Substitutions in a minibinder against a Spirosoma recombinase family protein

The target was a recombinase family protein from Spirosoma, possibly a single domain of it.

Target sequence: MIPVALFVRVSTKEQAYSRQVADLTACADKQGYYIAHIIHETGSATKHSNVDRPELDKLLNLCRTKAIKKVLVTEFSRLGRRRSETPALMEVITEAGVSIYAHNLGLETLLANGKRNPVAGIVIAVMIEIDAMETERLSERIMSGLAEAQRRGKQLGRP

Starting binder sequence: QPLLSSSDVQRLRRKFEEKLAPYRNARRRLRRRNGADDDDDEDEDEDDFDLDEDADELFEKILRSFFDQ

Backbone model:
Amino acid sequence: MIPVALFVRVSTKEQAYSRQVADLTACADKQGYYIAHIIHETGSATKHSNVDRPELDKLLNLCRTKAIKKVLVTEFSRLGRRRSETPALMEVITEAGVSIYAHNLGLETLLANGKRNPVAGIVIAVMIEIDAMETERLSERIMSGLAEAQRRGKQLGRP
Amino acid sequence: QPLLSSSDVQRLRRKFEEKLAPYRNARRRLRRRNGADDDDDEDEDEDDFDLDEDADELFEKILRSFFDQ
Repeated sequence: MIPVALFVRVSTKEQAYSRQVADLTACADKQGYYIAHIIHETGSATKHSNVDRPELDKLLNLCRTKAIKKVLVTEFSRLGRRRSETPALMEVITEAGVSIYAHNLGLETLLANGKRNPVAGIVIAVMIEIDAMETERLSERIMSGLAEAQRRGKQLGRP
Repeated sequence: QPLLSSSDVQRLRRKFEEKLAPYRNARRRLRRRNGADDDDDEDEDEDDFDLDEDADELFEKILRSFFDQ
């Protein structure tokens, strides 16, 4: 039987957690997977990149030690606290030879023969483009604010 | 909280199509070599991501995955 981990991340504890676990458990049972670990992380995305993620670290250690063959999530974005983290985390897990299954897409990162699923590659490419769009928008808002401050303050010198 | 603009959606669609095209072209060539058929006796053809017909649905699922809240 294939050992898998369920990874669940929620900002509130009970209803969202229970639903995610139930959906992923049903998926694992249907496929005949052995649920070796259920790993849940409580907390919202945070601006502080220094905040430890001990539950993610546990998941990554299971991948490095080959204790599991597959990670089940309701959607890929549950892996990262921010969209920009998710592709790198997916790469680390996939490079360890562990597939990631996203229930909302019905899609996993490795095929049965162990090769990368090209459809998952398309999803990752779009995810990276979304992150680039958001970064560009933030940069545009900052530049617009700086240009406005320059016109009001430096150009005219008014208090 | 505002929805994606039409130019945002077009930018994401262009990236999606760029990555889809090599895969779609390879599948179409295999079908032409086989010449025929389409009779799929088995439901296995729906198994995964028949991107020719499901591409719009996949794209919408991707957008919902990242923007539905």

All structures and effects on binding described here were computed, and none has been tested by experiment.

Mutant 1. The predicted affinity conferred by R11Y and F49N trailed far behind that of the starting binder, which remained the working design. In the binder's first helix, Arg11 had formed salt bridges with target Glu129 and Glu136 and rested against Met133, whereas loop residue Phe49 only grazed the target. Tyrosine cannot supply arginine's positive charge, a plausible cause, but the mutant had no reliable modelled pose in which to check this.

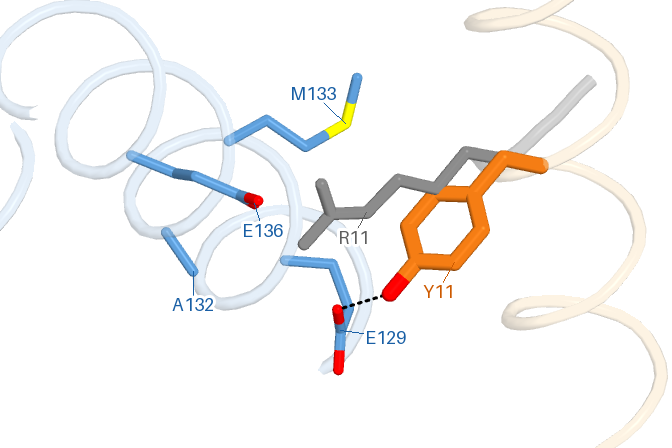
R11Y beside target Glu129, Met133 and Glu136, with the old side chain gray, the new one orange and target residues blue. Dashes in these pictures mark polar contacts in a single prediction; only those that persist from model to model count as bonds in the text.

Mutant 2. Carrying L4F, K15R and D50Q, the binder was predicted to bind worse than the working design. Its Leu4, in the N-terminal loop, had brushed target Met133, and Lys15 in the first helix had lain against target Ala125 and Glu129. Binder Asp50 had no lasting contact. The mutant could not be placed with confidence, and the old contacts did not explain the loss.

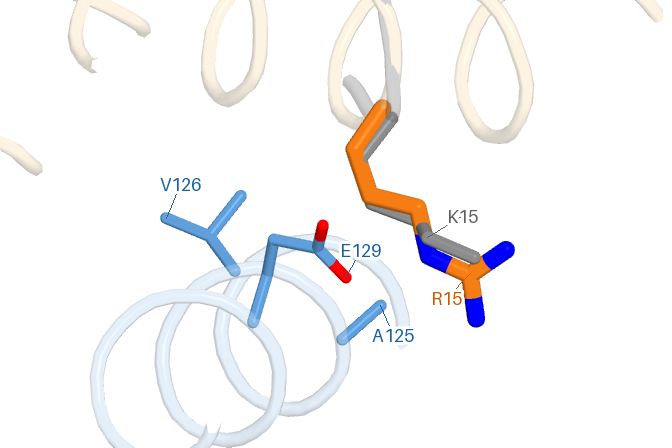
K15R near target Ala125, Val126 and Glu129.

Mutant 3. With D48L and F49E, the binder was expected to associate with the target less readily than the working design did. Both positions lay in the loop between the binder's helices, where only Phe49 had reached the target, lightly touching Leu105 and Val119. A carboxylate would be a poor neighbor for those nonpolar side chains, although no dependable pose emerged to support that inference.

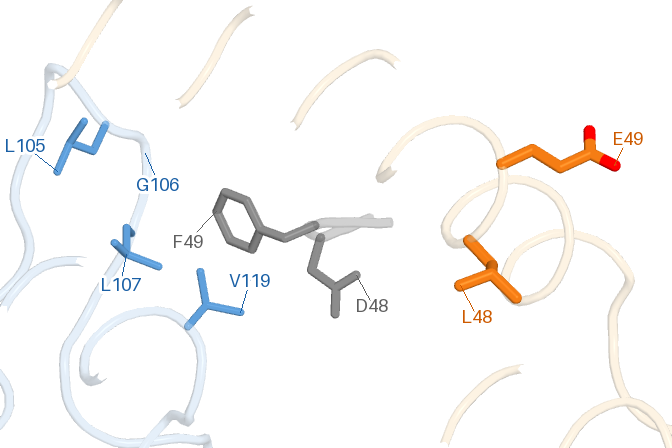
D48L and F49E, overlaid on the working design's pose, near target Leu105 and Val119.

Mutant 4. The computed outcome of R11K and F16I was a large loss of binding. Binder Phe16, in the first helix, had covered target Ile122 and Val126. Lysine keeps the charge of binder Arg11 but has less reach and fewer hydrogen-bond donors, while isoleucine is smaller than phenylalanine and branches near the backbone. Either could have spoiled the fit, and the mutant's placement was too uncertain to say which.

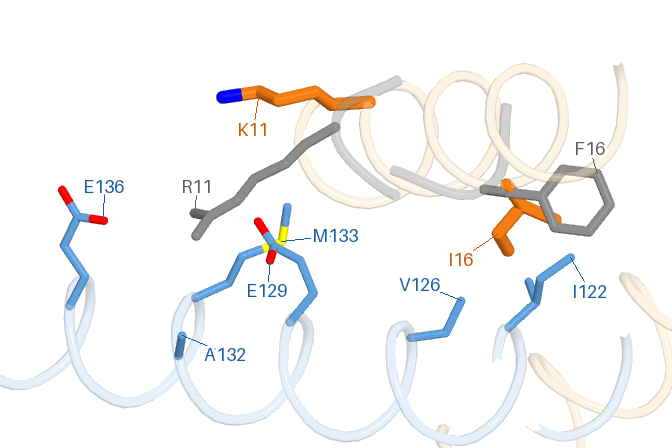
R11K and F16I with target Ile122, Val126, Glu129 and Glu136.

Mutant 5. For this binder, Y23F and F66V were predicted to hinder binding severely. Its Tyr23, in the first helix, had sat on target Pro118 and Val119. Its Phe66, in the second helix, had nestled against target Arg83, Met127 and Ile130, with a backbone hydrogen bond to Arg83. No trustworthy pose was found, but shrinking that ring to valine seemed likelier to matter than removing a hydroxyl at position 23.

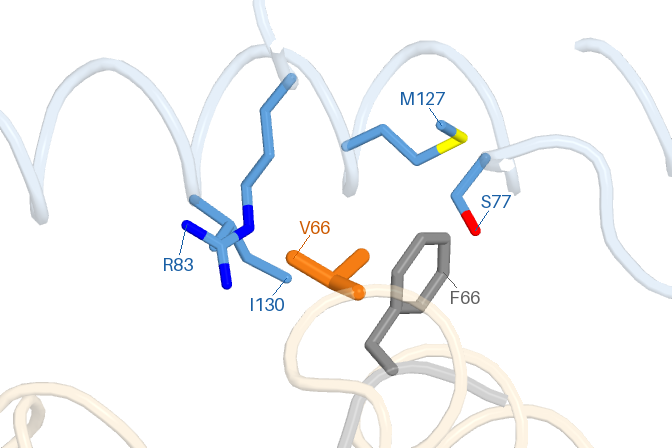
F66V among target Arg83, Met127 and Ile130.

Mutant 6. L4F and F66Y yielded a binder predicted to grip the target more firmly, and it became the working design. Its Phe4 lay against target Ile130 and Met133, probably because the ring reached nonpolar surface that leucine had hardly met. Binder Tyr66 stayed on target Arg83 and Ile130 but gave up Met127 and the backbone hydrogen bond. Elsewhere, binder Leu58 gained target Val123, and binder Phe67 left Ile130. L4F had also appeared in mutant 2, so its benefit, if any, depended on the accompanying substitutions.

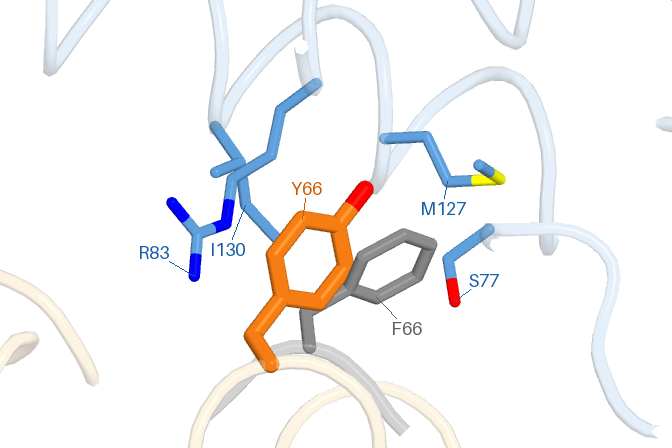
F66Y beside target Ser77, Arg83, Met127 and Ile130.

Mutant 7. The modelled affinity conferred by V9L, K19A and D43G fell far below that of the working design. Binder Lys19, in the first helix, had stretched across target Ile122 and Ala125, and alanine kept only Ile122. Positions 9 and 43 made no steady contact before or after. Other contacts were reshuffled: binder Tyr23 lost target Val119, binder Leu58 moved from target Val123 to Val119, and binder Tyr66 and Phe67 regained target Met127 and Ile130, respectively. Lysine's long carbon chain may have been useful packing material, though this hardly explained so large a drop.

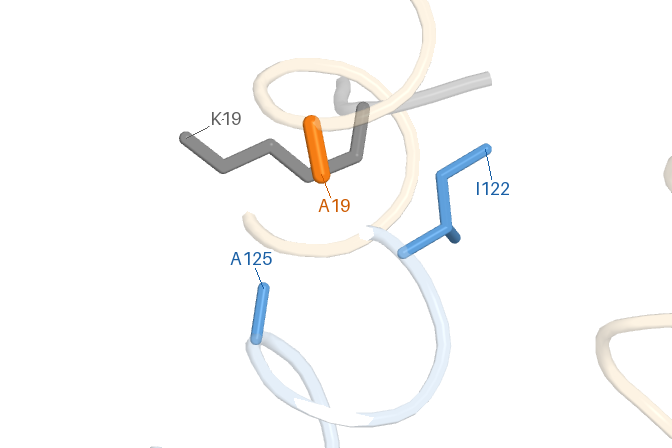
K19A opposite target Ile122 and Ala125.

Mutant 8. Carrying D8E, K15I and S65N, the binder was predicted to bind much worse than the working design, and its pose was unresolved. In its first helix, Asp8 had touched target Met133 and formed a salt bridge with Arg137, while Lys15 had leaned on target Glu129. Binder Ser65 had only skimmed the target. Glutamate's extra length may have misplaced the bridge, and isoleucine removed a positive charge beside an acidic target residue.

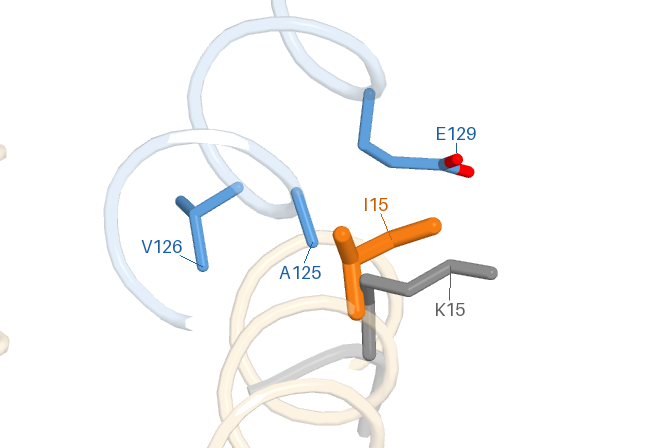
K15I, overlaid on the working design's pose, near target Ala125, Val126 and Glu129.

Mutant 9. With K15R, Y23Q, N34R and F67E, the binder was expected to associate with the target more readily, and all four substitutions entered the working design. Binder Arg15 contacted target Ala125 as well as Glu129, presumably through its greater reach, while keeping a positive charge. Binder Gln23 held target Pro118 but lost Val119, and positions 34 and 67 had no stable contacts in either form. These small differences did not clearly account for the gain, and K15R had also been part of the unsuccessful mutant 2.

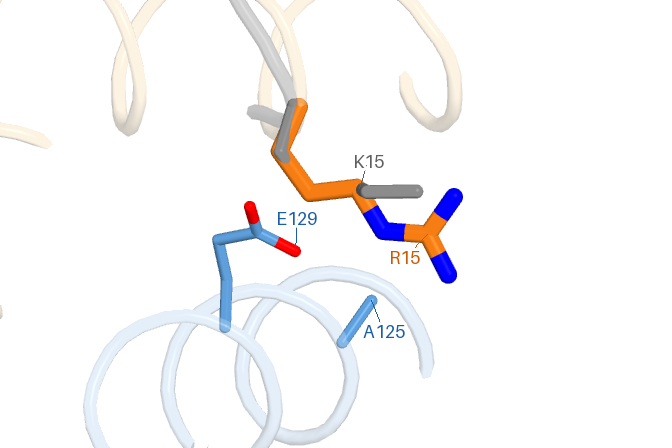
K15R alongside target Ala125 and Glu129.

Mutant 10. The predicted outcome of R11Y, F16Y and D45N was a loss of binding relative to the working design. Binder Tyr11 packed against target Glu129 and Met133 and hydrogen-bonded to Glu129, but arginine's salt bridges were gone. Binder Tyr16 still covered target Ile122 and Val126, and loop residue Asn45 made only glancing contact. Binder Arg15 now bridged to target Glu129, and binder Gln23 picked up target Ile122 as binder Leu20 lost it. These replacements apparently fell short, and the added hydroxyl at position 16 may also have suited its nonpolar surroundings poorly.

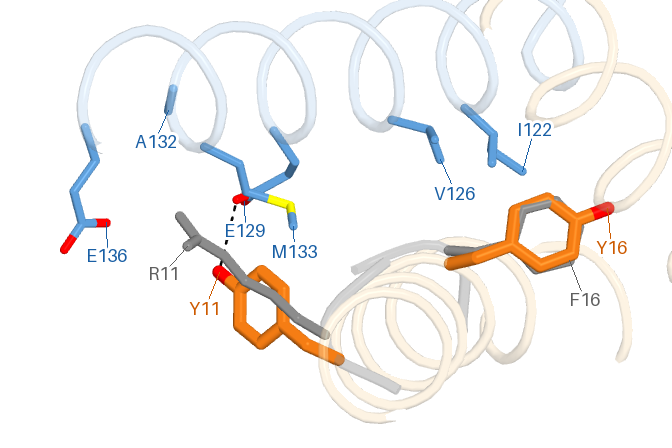
R11Y and F16Y with target Ile122, Val126, Glu129 and Glu136.

Mutant 11. For this binder, R11Q and L20F were computed to hinder binding greatly. Glutamine can donate hydrogen bonds but, being neutral, cannot reproduce the salt bridges from binder Arg11 to target Glu129 and Glu136. Binder Leu20, further along the first helix, had rested on target Ile122, where a ring would need more room. Without a credible pose, these effects could not be separated.

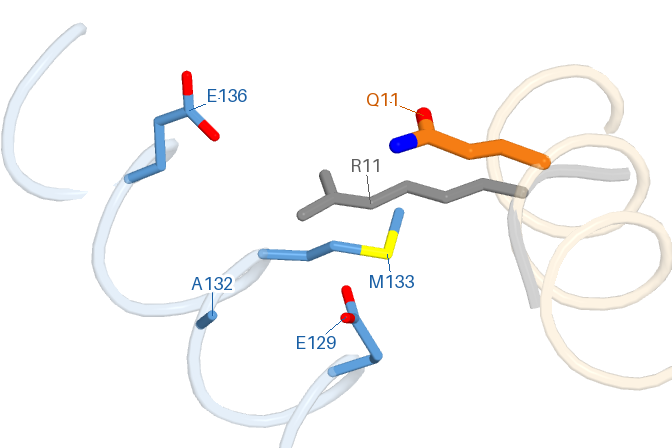
R11Q facing target Glu129, Met133 and Glu136.

Mutant 12. R11F and D45M yielded a binder predicted to grip the target less firmly than the working design. Its Phe11 retained target Met133 but had no charge to offer Glu129 or Glu136, and Met45 stayed clear of the interface. Binder Arg15 again formed a salt bridge with target Glu129, while binder Gln69 lost a hydrogen bond to target Ser77. With position 45 out of contact, this was good, if indirect, evidence that packing at position 11 could not replace charge pairing.

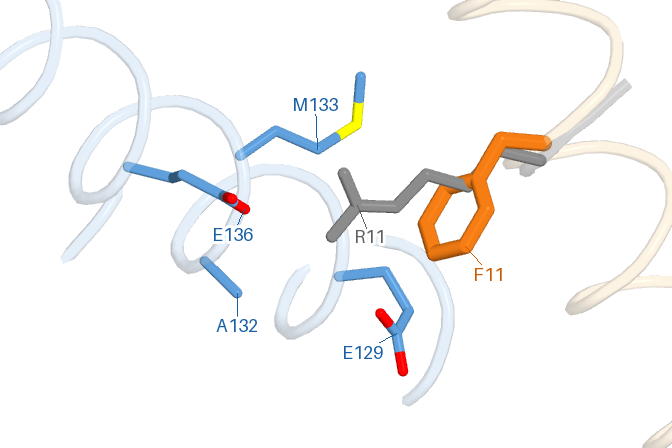
R11F next to target Glu129, Met133 and Glu136.

Mutant 13. The expected affinity conferred by F16I, D45E and I62R lagged far behind that of the working design. Binder Ile62, in the second helix, had packed against target Val123 and Val126, a nonpolar patch where burying arginine's charge should be costly. F16I also removed the ring from neighboring target Ile122 and Val126, whereas binder position 45 had lain outside the interface. No convincing pose was obtained.

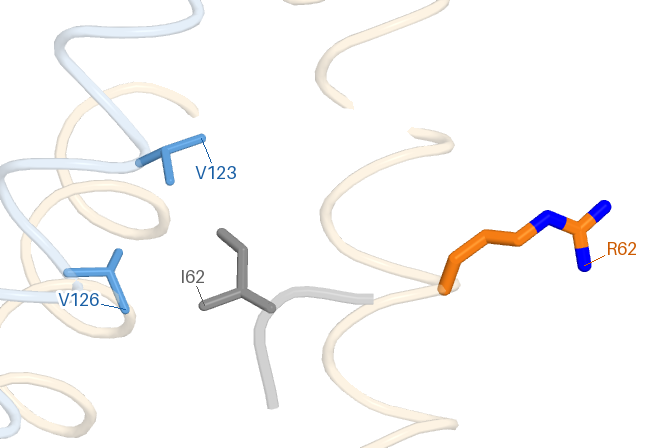
I62R, overlaid on the working design's pose, by target Val123 and Val126.

Mutant 14. Carrying R15G, F16L, K19Y and L20I, the binder was predicted to bind far worse than the working design. These positions in its first helix had together covered target Ile122, Ala125, Val126 and Glu129. Glycine removed a whole side chain and tends to destabilize helices, while the other substitutions reshaped the face against target Ile122. The binding mode became uncertain, and no single substitution could be blamed.

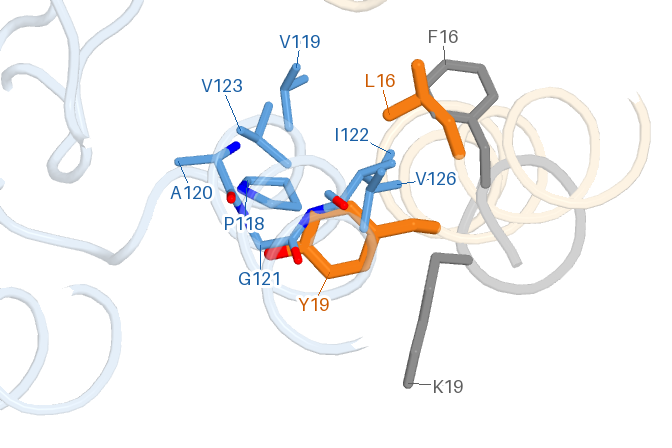
K19Y and F16L, overlaid on the working design's pose, near target Pro118, Ile122 and Val126.

Mutant 15. With D8S and I62V, the binder was expected to associate with the target far less readily than the working design did. Serine lacked the charge that had paired binder Asp8 with target Arg137. Valine remained hydrophobic but offered one carbon fewer to target Val123 and Val126. The salt bridge, the close packing or both probably mattered, although the model gave no firm pose.

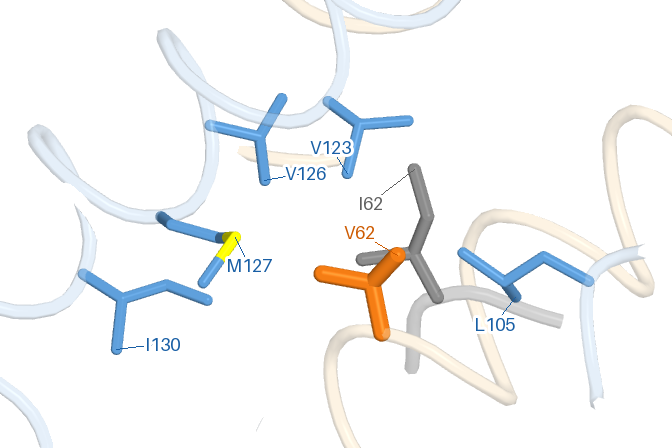
I62V amid target Leu105, Val123, Val126 and Met127.

Mutant 16. The modelled outcome of L3E, D8N, F49L and I62V was a large loss of binding, with no well-defined pose. Binder Leu3 had scarcely reached target Arg83 and Arg137, and binder Phe49 by this stage rested on target Val119. Asparagine resembles aspartate in shape but cannot form its salt bridge with target Arg137. Because D8N, like D8S, came with I62V, their costs remained entangled.

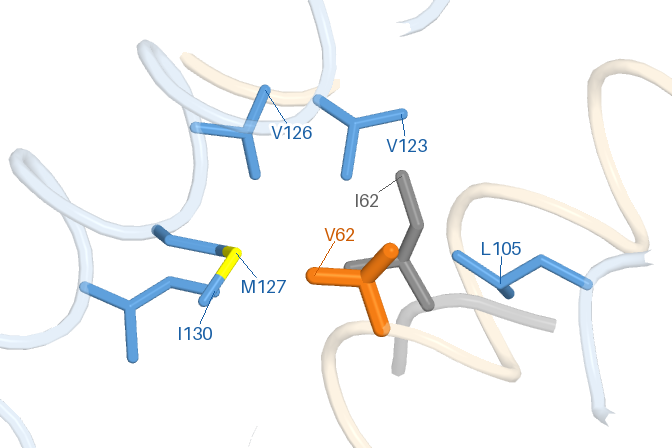
I62V near target Val123, Val126, Met127 and Ile130.

Mutant 17. For this binder, L3F, R11M and Y66Q were predicted to hinder binding strongly. The pose shifted, and binder Phe3 now packed on target Arg83 and made a backbone hydrogen bond to Arg137. Binder Met11 kept target Met133 without the salt bridges. Binder Gln66 kept target Ile130 but exchanged packing on Arg83 for a backbone hydrogen bond. Binder Leu20 and Gln69 also lost target Ile122 and Ser77, respectively. The missing charge and aromatic ring probably outweighed the new contacts.

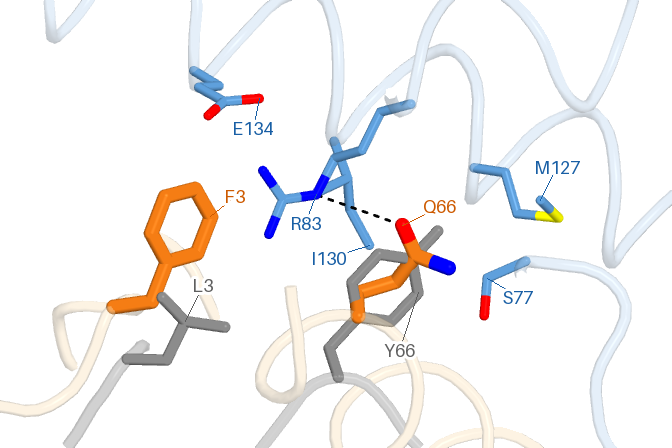
Y66Q and L3F around target Arg83, Ile130 and Glu134.

Mutant 18. L20F, Q23M, F49L and Q69L yielded a binder expected to grip the target less firmly than the working design. Its Phe20 stayed on target Ile122, and Met23 added target Val119 to Pro118. However, binder Leu49 no longer reached Val119, and binder Leu69 could not make glutamine's hydrogen bond to target Ser77. The extra packing from the first helix seemingly did not offset these losses from the loops.

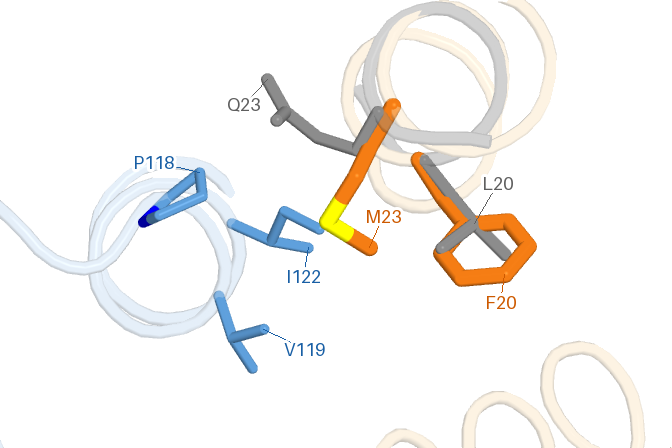
Q23M and L20F against target Pro118, Val119 and Ile122.

Mutant 19. The predicted affinity conferred by P2I, Q10R and L58A exceeded that of the working design, and all three were kept. Binder Ile2 packed against target Arg83 and Glu134, where proline had made no lasting contact, while Arg10 remained outside the interface. In the binder's second helix, Leu58 had pressed on target Leu105 and Val123, but Ala58 only grazed Val119 and Val123. Binder Phe59 gained target Val126 as Phe16 lost it, binder Ile62 gained target Met127, and binder Gln69 lost its hydrogen bond. The smaller alanine may have let the helix settle differently, though the new N-terminal contact could equally have been responsible.

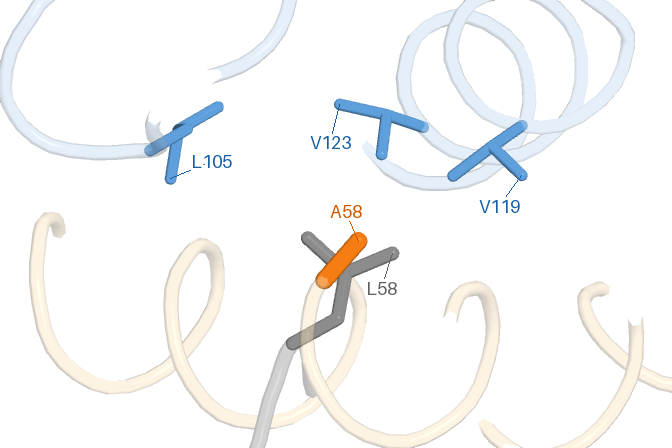
L58A beside target Leu105, Val119 and Val123.

Mutant 19 was the best design overall, with a confidently modelled interface and far better predicted binding than the starting binder. It combined P2I, L4F, Q10R, K15R, Y23Q, N34R, L58A, F66Y and F67E.

Final binder sequence: QILFSSSDVRRLRRRFEEKLAPQRNARRRLRRRRGADDDDDEDEDEDDFDLDEDADEAFEKILRSYEDQ

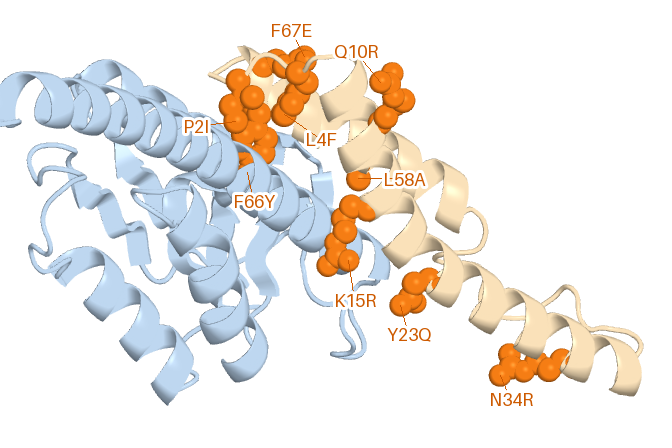
The whole final complex, with the target pale blue, the binder pale orange and side chains that differ from the start as orange spheres.

The predictions favored a binder that covered the target's nonpolar helical face, from Pro118 to Met133, and paired with the charges at one end of it. On the binder, that meant aspartate at position 8 for target Arg137 and arginine at 11 for target Glu129 and Glu136. Long, positive side chains suited binder positions 15 and 19, near target Glu129 and Ala125. Binder Phe4, Leu12 and an aromatic residue at 66 covered the patch around target Ile130 and Met133. Binder Phe16 and Leu20 held target Ile122, binder Phe59 met target Val126, and binder Ile62 fitted against target Leu105, Val123 and Met127. The best design also had Ile2 reaching target Arg83 and a small residue at 58.

The predictions argued against replacing binder Asp8, Arg11, Phe16 or Ile62, even conservatively, since every mutant that did so lost ground. Shortening Lys19, altering Leu20 or Phe49, and removing the ring at 66 also looked best avoided. Because substitutions always came in groups, these preferences were inferred from patterns across mutants, and none was established for a position on its own.